Mutating a nanobody against thioredoxin

Target, thioredoxin: MPILQVVDSSFEAEVIKSDRIVLVDFWAHWCGPCRMIAPVVNEIANEYQNVIKVVKVDTDSNPAIAAEYGIRSIPTIMIFKNGTRVDTVIGAVPKSTLINTLDKYL

Starting nanobody, numbered sequentially along the chain: EVQLVESGGGLVQAGGSLRLSCAASGFDISENNVGWYRQAPGKQRVVVASILPDGETYYPDSVKGRFTISRDNAKNTVYLQMNSLKPEDTAVYYCAKMDYLSYGLAHWGQGTQVTVSS

All structures and outcomes here were computed by prediction, and none was measured in an experiment.

The first mutant combined N33E in CDR1 with Y103L in CDR3. Binder Asn33 had rested against target Trp30, while Tyr103 had touched target Trp30, Thr59 and Ile71 through Ile74, hydrogen bonding to Thr59 and the Arg72 backbone. Predicted binding was weaker, so the starting sequence remained the working design. No reliable complex emerged. A charge beside the tryptophan ring may have been unfavorable, but the two mutations could not be separated.

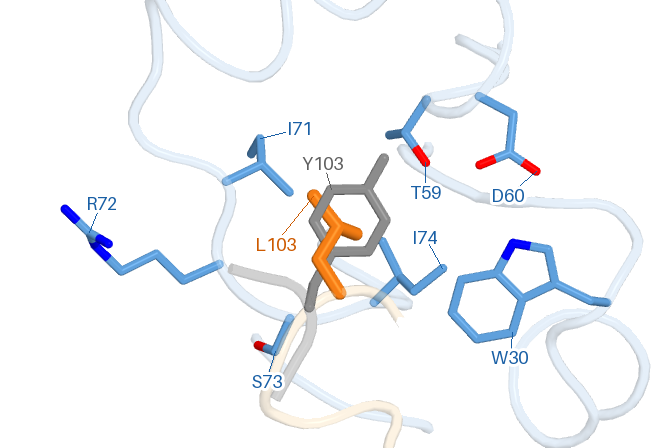
Y103L near target Trp30, Thr59 and Arg72, with the old side chain gray, the new one orange and target residues blue. These views use one predicted model apiece and draw its polar contacts as dashes; the text counts only contacts that most of the models share.

V34M lengthened a CDR1 residue that had no consistent contact with thioredoxin. Expected affinity was essentially unchanged, and the mutation was left behind. Methionine did not engage the target either, which probably explained the indifference.

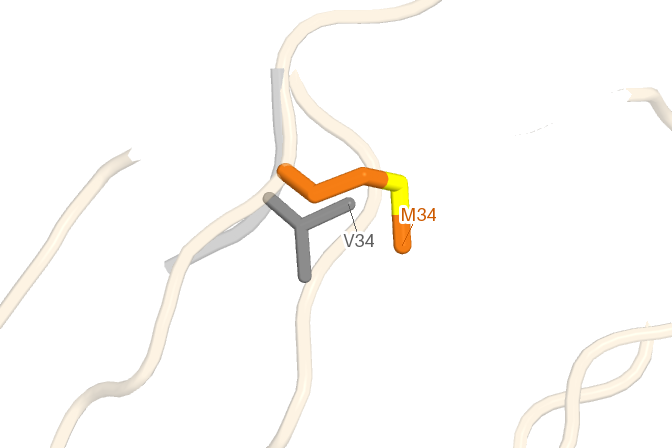
V34M, with no target residue close enough to draw.

Next came N33P with A106Y. Binder Asn33 had touched target Trp30, whereas Ala106 in CDR3 had no regular partner. Predicted binding was stronger, and this became the working design. Both new residues lay against Trp30, although framework Val46 lost its contact with target Pro63, and Val47 its backbone hydrogen bond to target Asp60. Surrounding the broad indole with rings plausibly buried more nonpolar surface, though neither mutation could take sole credit.

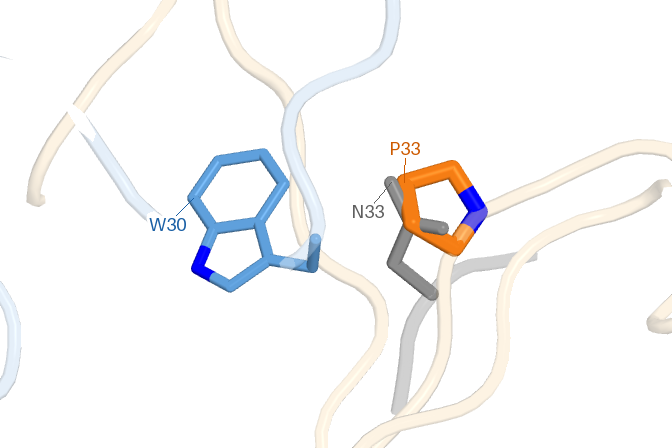
N33P beside target Trp30.

E56D shortened a CDR2 glutamate that had leaned on target Arg35 and formed a salt bridge with it. Predicted binding held level, and Glu56 stayed. Aspartate kept the salt bridge without the additional packing, suggesting that the charge pair tolerated either length.

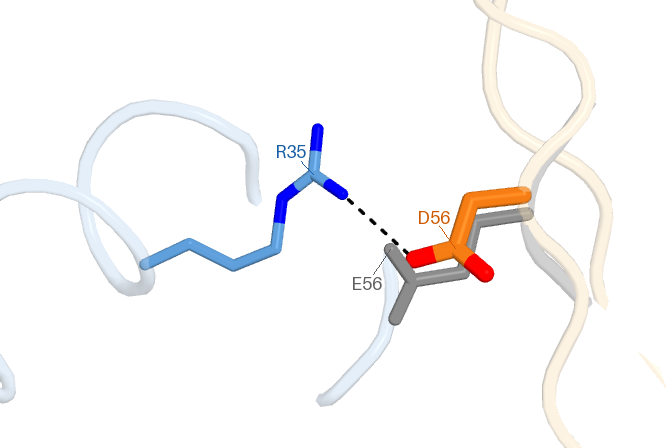
E56D beside target Arg35.

S50P and L52Y were made together in CDR2, where Ser50 had grazed target Trp30 and Leu52 had touched both Trp30 and Arg35. The pair was expected to reduce affinity sharply and was dropped. The nanobody could not be placed with confidence. Proline may have disturbed the strand by removing a backbone hydrogen bond donor, or tyrosine may have been too bulky.

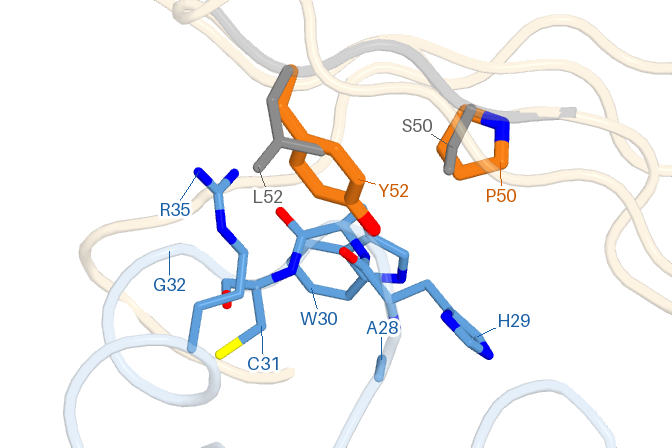
L52Y and S50P laid onto the earlier design's pose, near target His29, Trp30 and Arg35.

L52K was paired with D99N in CDR3. Binder Leu52 had contacted target Trp30 and Arg35, and Asp99 had only brushed Trp30. Predicted binding was far weaker, and neither mutation was kept. With no dependable structure, the cause was uncertain. Lysine could have been repelled by Arg35, and neutralizing Asp99 could have altered the loop.

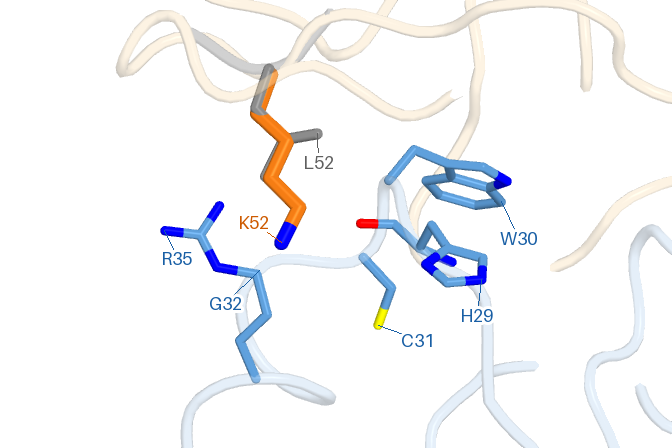
L52K laid onto the earlier design's pose, near target Trp30 and Arg35.

M98V replaced a CDR3 methionine that had lain against target Trp30. This mutation alone made predicted binding much weaker, so Met98 remained. No convincing binding mode was found. Valine is also hydrophobic, but it is short and branches next to the backbone, so it probably could not reach along the indole as methionine had.

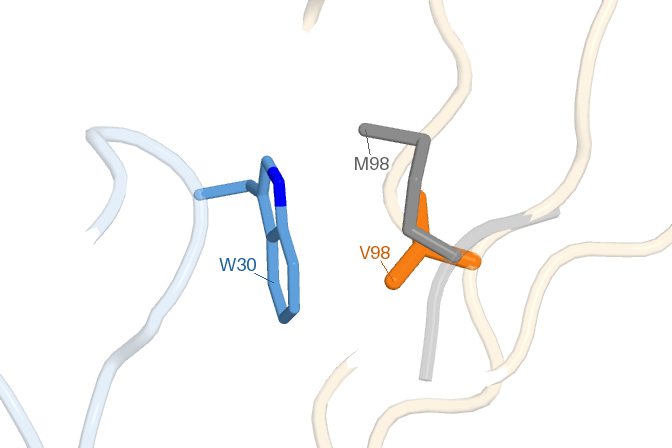
M98V beside target Trp30.

P33N and M98Q changed two binder residues that had both touched target Trp30. Expected affinity stayed about the same, and the working design was retained. Asn33 only skimmed the tryptophan, while Gln98 sat against it. Binder Val46 and Ser50 gained contacts with target Pro63 and Trp30, respectively, and Tyr103 gained a hydrogen bond to target Asp60. Glutamine resembles methionine in length and flexibility, which may have let it fill the same space.

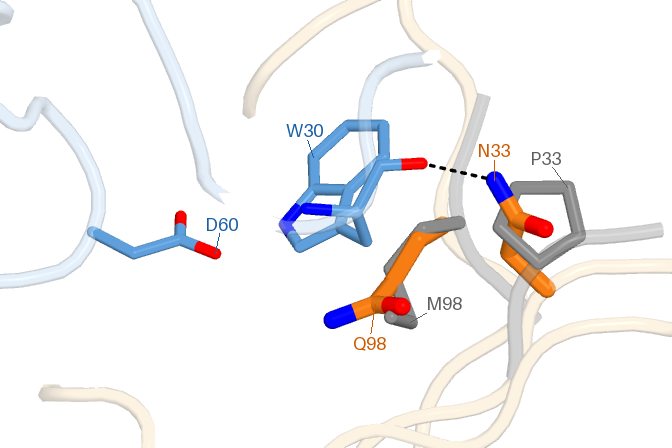
M98Q and P33N with target Trp30 and Asp60.

The next mutant carried P33Y and Y100L. Binder Pro33 had touched target Trp30. Tyr100 in CDR3 had covered the target's Trp30, Cys31, Pro33 and Ile74, with a backbone hydrogen bond to Ile74. Predicted binding was far weaker, and the mutant was discarded. Its placement was too uncertain to show contacts. Leucine may have covered that patch less well than a flat ring, or tyrosine may have crowded binder position 33.

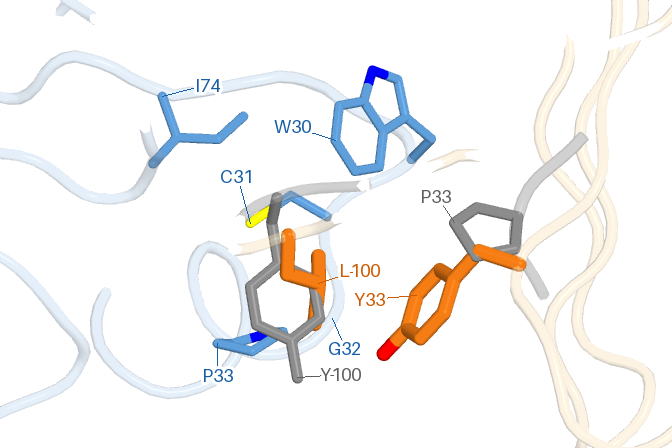
Y100L and P33Y near target Trp30, Cys31, Pro33 and Ile74.

L52T put a smaller, more polar residue where the binder's leucine had met target Trp30 and Arg35. It was expected to enhance affinity and entered the working design. Thr52 touched Trp30 but no longer Arg35, and binder Ser50 settled against Trp30 too. Binder Tyr103 lost a hydrogen bond to target Thr59 and its contact with Ile74. The smaller side chain may have let CDR2 fit more closely around the tryptophan.

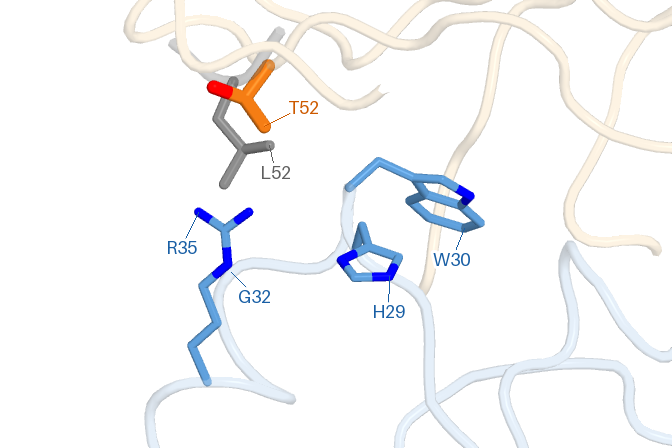
L52T near target His29, Trp30 and Arg35.

Y58Q was combined with M98F. Tyr58 in CDR2 had rested on target His29, and binder Met98 on target Trp30. Much weaker binding was predicted, and both original residues stayed. No trustworthy complex resulted. A rigid phenyl ring might not have fitted the methionine's space, though removing the ring beside His29 could also have contributed.

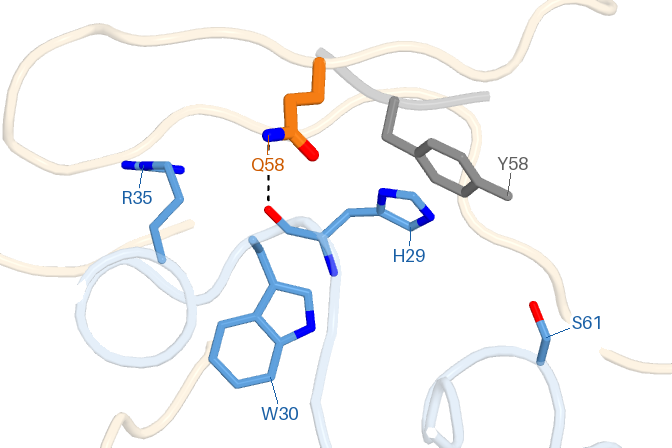
Y58Q near target His29, Trp30, Arg35 and Ser61.

E31T and M98E followed. Glu31 in CDR1 had made no persistent target contact, while binder Met98 had adjoined target Trp30. The combination was expected to reduce affinity greatly and was set aside. The binding geometry was unresolved. Since similarly shaped glutamine had been tolerated at position 98, burying a charge against the indole seemed the likelier problem, although E31T was not tested alone.

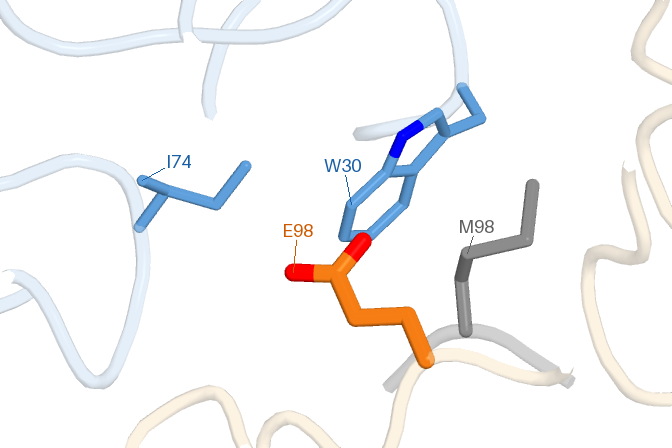
M98E laid onto the earlier design's pose, near target Trp30 and Ile74.

P33V exchanged the binder proline next to target Trp30 for another compact nonpolar residue. Predicted binding was comparable, and proline was kept. Valine preserved the tryptophan contact. Binder Tyr103 gained hydrogen bonds to target Thr59 and Asp60 and a contact with Ile74, but binder Tyr37 let go of Asp60, and Tyr106 lost a hydrogen bond to it. These shifts may have offset one another.

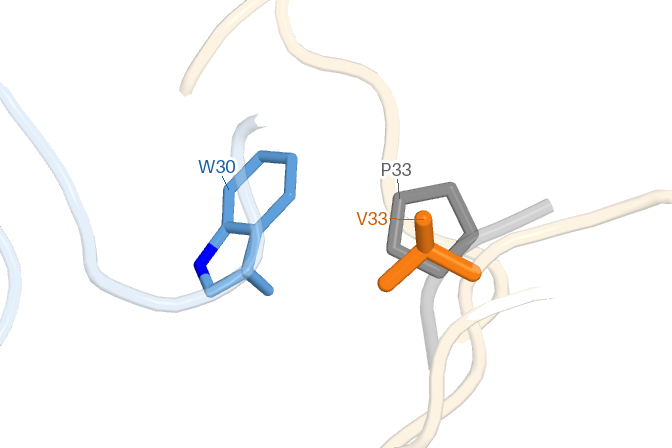
P33V beside target Trp30.

Y58S and Y103Q removed two binder rings, which in the working design had touched target His29 and Arg72, respectively. Predicted binding was weaker, and the pair was not carried forward. Ser58 still reached His29, but Gln103 made only glancing contact with Arg72. Reduced nonpolar coverage at either site could have accounted for the decline.

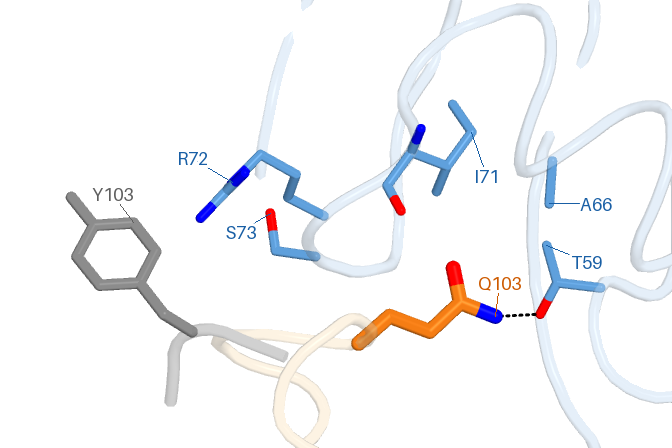
Y103Q near target Thr59, Ile71 and Arg72, with the old binder laid onto the new pose.

S50F enlarged the binder serine that now sat against target Trp30. Predicted binding became far weaker, so Ser50 stayed. No credible arrangement of the two proteins was obtained. The space beside the tryptophan was probably too tight for a phenyl ring.

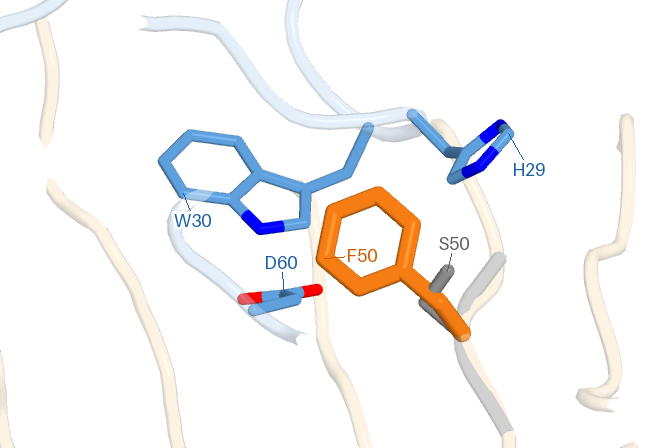
S50F laid onto the earlier design's pose, near target His29, Trp30 and Asp60.

T52Y replaced the nearby binder threonine, which had also touched target Trp30. It was expected to reduce affinity substantially, and Thr52 was retained. Although no contacts could be assigned reliably, tyrosine had now been tested here without S50P, and the result supported the inference that this position had little room.

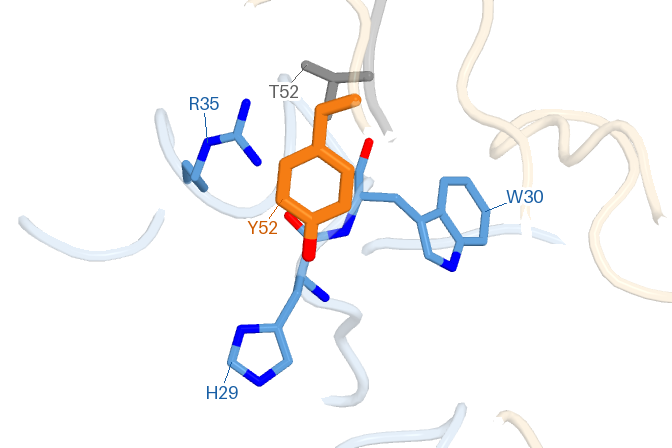
T52Y near target His29, Trp30 and Arg35.

G104F and Y106H altered CDR3, where Gly104 had shared a backbone hydrogen bond with target Arg72 and Tyr106 had hydrogen bonded to target Asp60. Expected affinity hardly moved, and neither mutation was adopted. Phe104 lay against Arg72 and His106 against target Trp30. New packing apparently made up for the lost hydrogen bonds.

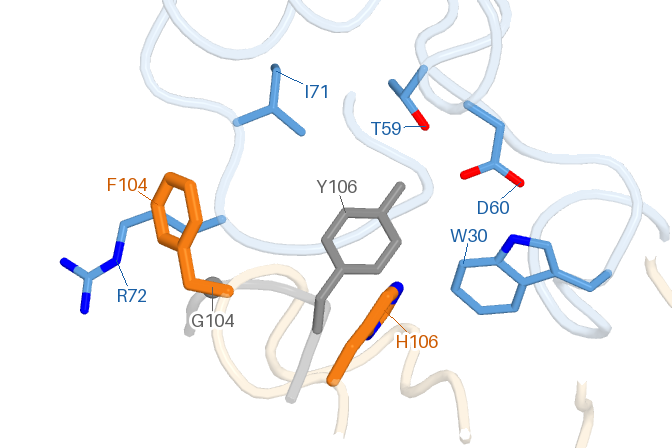
Y106H and G104F near target Trp30, Asp60 and Arg72.

Y103I was made with L105D, also in CDR3. Tyr103 had contacted target Arg72, and Leu105 both Arg72 and Ser73. Predicted binding was much stronger, and the mutant became the working design. Ile103 nestled against target Trp30, Arg72, Ser73 and Ile74, while Asp105 formed a salt bridge with Arg72. The backbones of binder Ser102 and Ile103 hydrogen bonded to that of Arg72, and binder Tyr106 lost its bond to target Asp60. Charge pairing and a snugger hydrophobic fit probably seated the loop better, though their shares were not isolated.

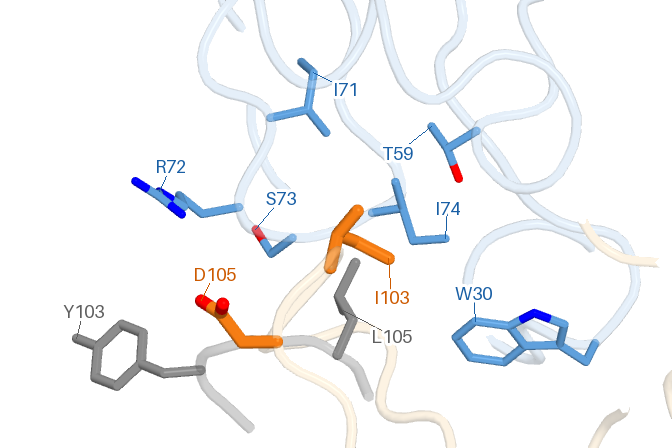
Y103I and L105D near target Trp30, Arg72, Ser73 and Ile74, with the old binder laid onto the new pose.

The best design overall carried N33P, L52T, Y103I, L105D and A106Y. Its interface was modelled with confidence, and its predicted binding was far stronger than that of the starting nanobody.

Final sequence: EVQLVESGGGLVQAGGSLRLSCAASGFDISENPVGWYRQAPGKQRVVVASITPDGETYYPDSVKGRFTISRDNAKNTVYLQMNSLKPEDTAVYYCAKMDYLSIGDYHWGQGTQVTVSS

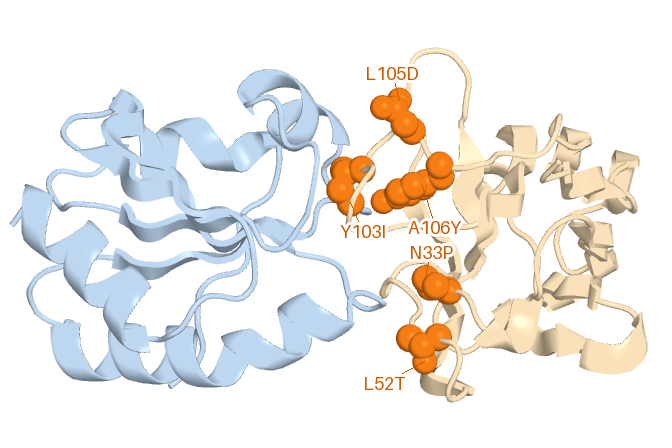
The whole final complex, with thioredoxin pale blue, the nanobody pale orange and side chains that differ from the start as orange spheres.

Overall, the predictions favored a binder that enclosed target Trp30 with closely fitting, uncharged side chains. That meant a compact residue such as proline or valine at binder position 33, small serine and threonine at 50 and 52, a long, flexible residue such as methionine at 98, and a ring at 106. Along target Arg72 to Ile74, they favored backbone hydrogen bonds from CDR3, with hydrophobic Ile103 accompanied by acidic Asp105 opposite the arginine. Binder Tyr100 covered the adjoining patch around target Cys31. At the edges, an acid of either length at binder position 56 paired with target Arg35, Tyr58 met target His29, and framework Tyr37 and Val47 held target Asp60.

The clearest things to avoid, according to the predictions, were aromatic bulk at binder positions 50 and 52 and a short, branched residue at 98. Double mutants gave less certain warnings against charges at 33, 52 and 98, large rings at 33 and 98, proline at 50, leucine or glutamine at 103, and replacing the tyrosines at 58 and 100.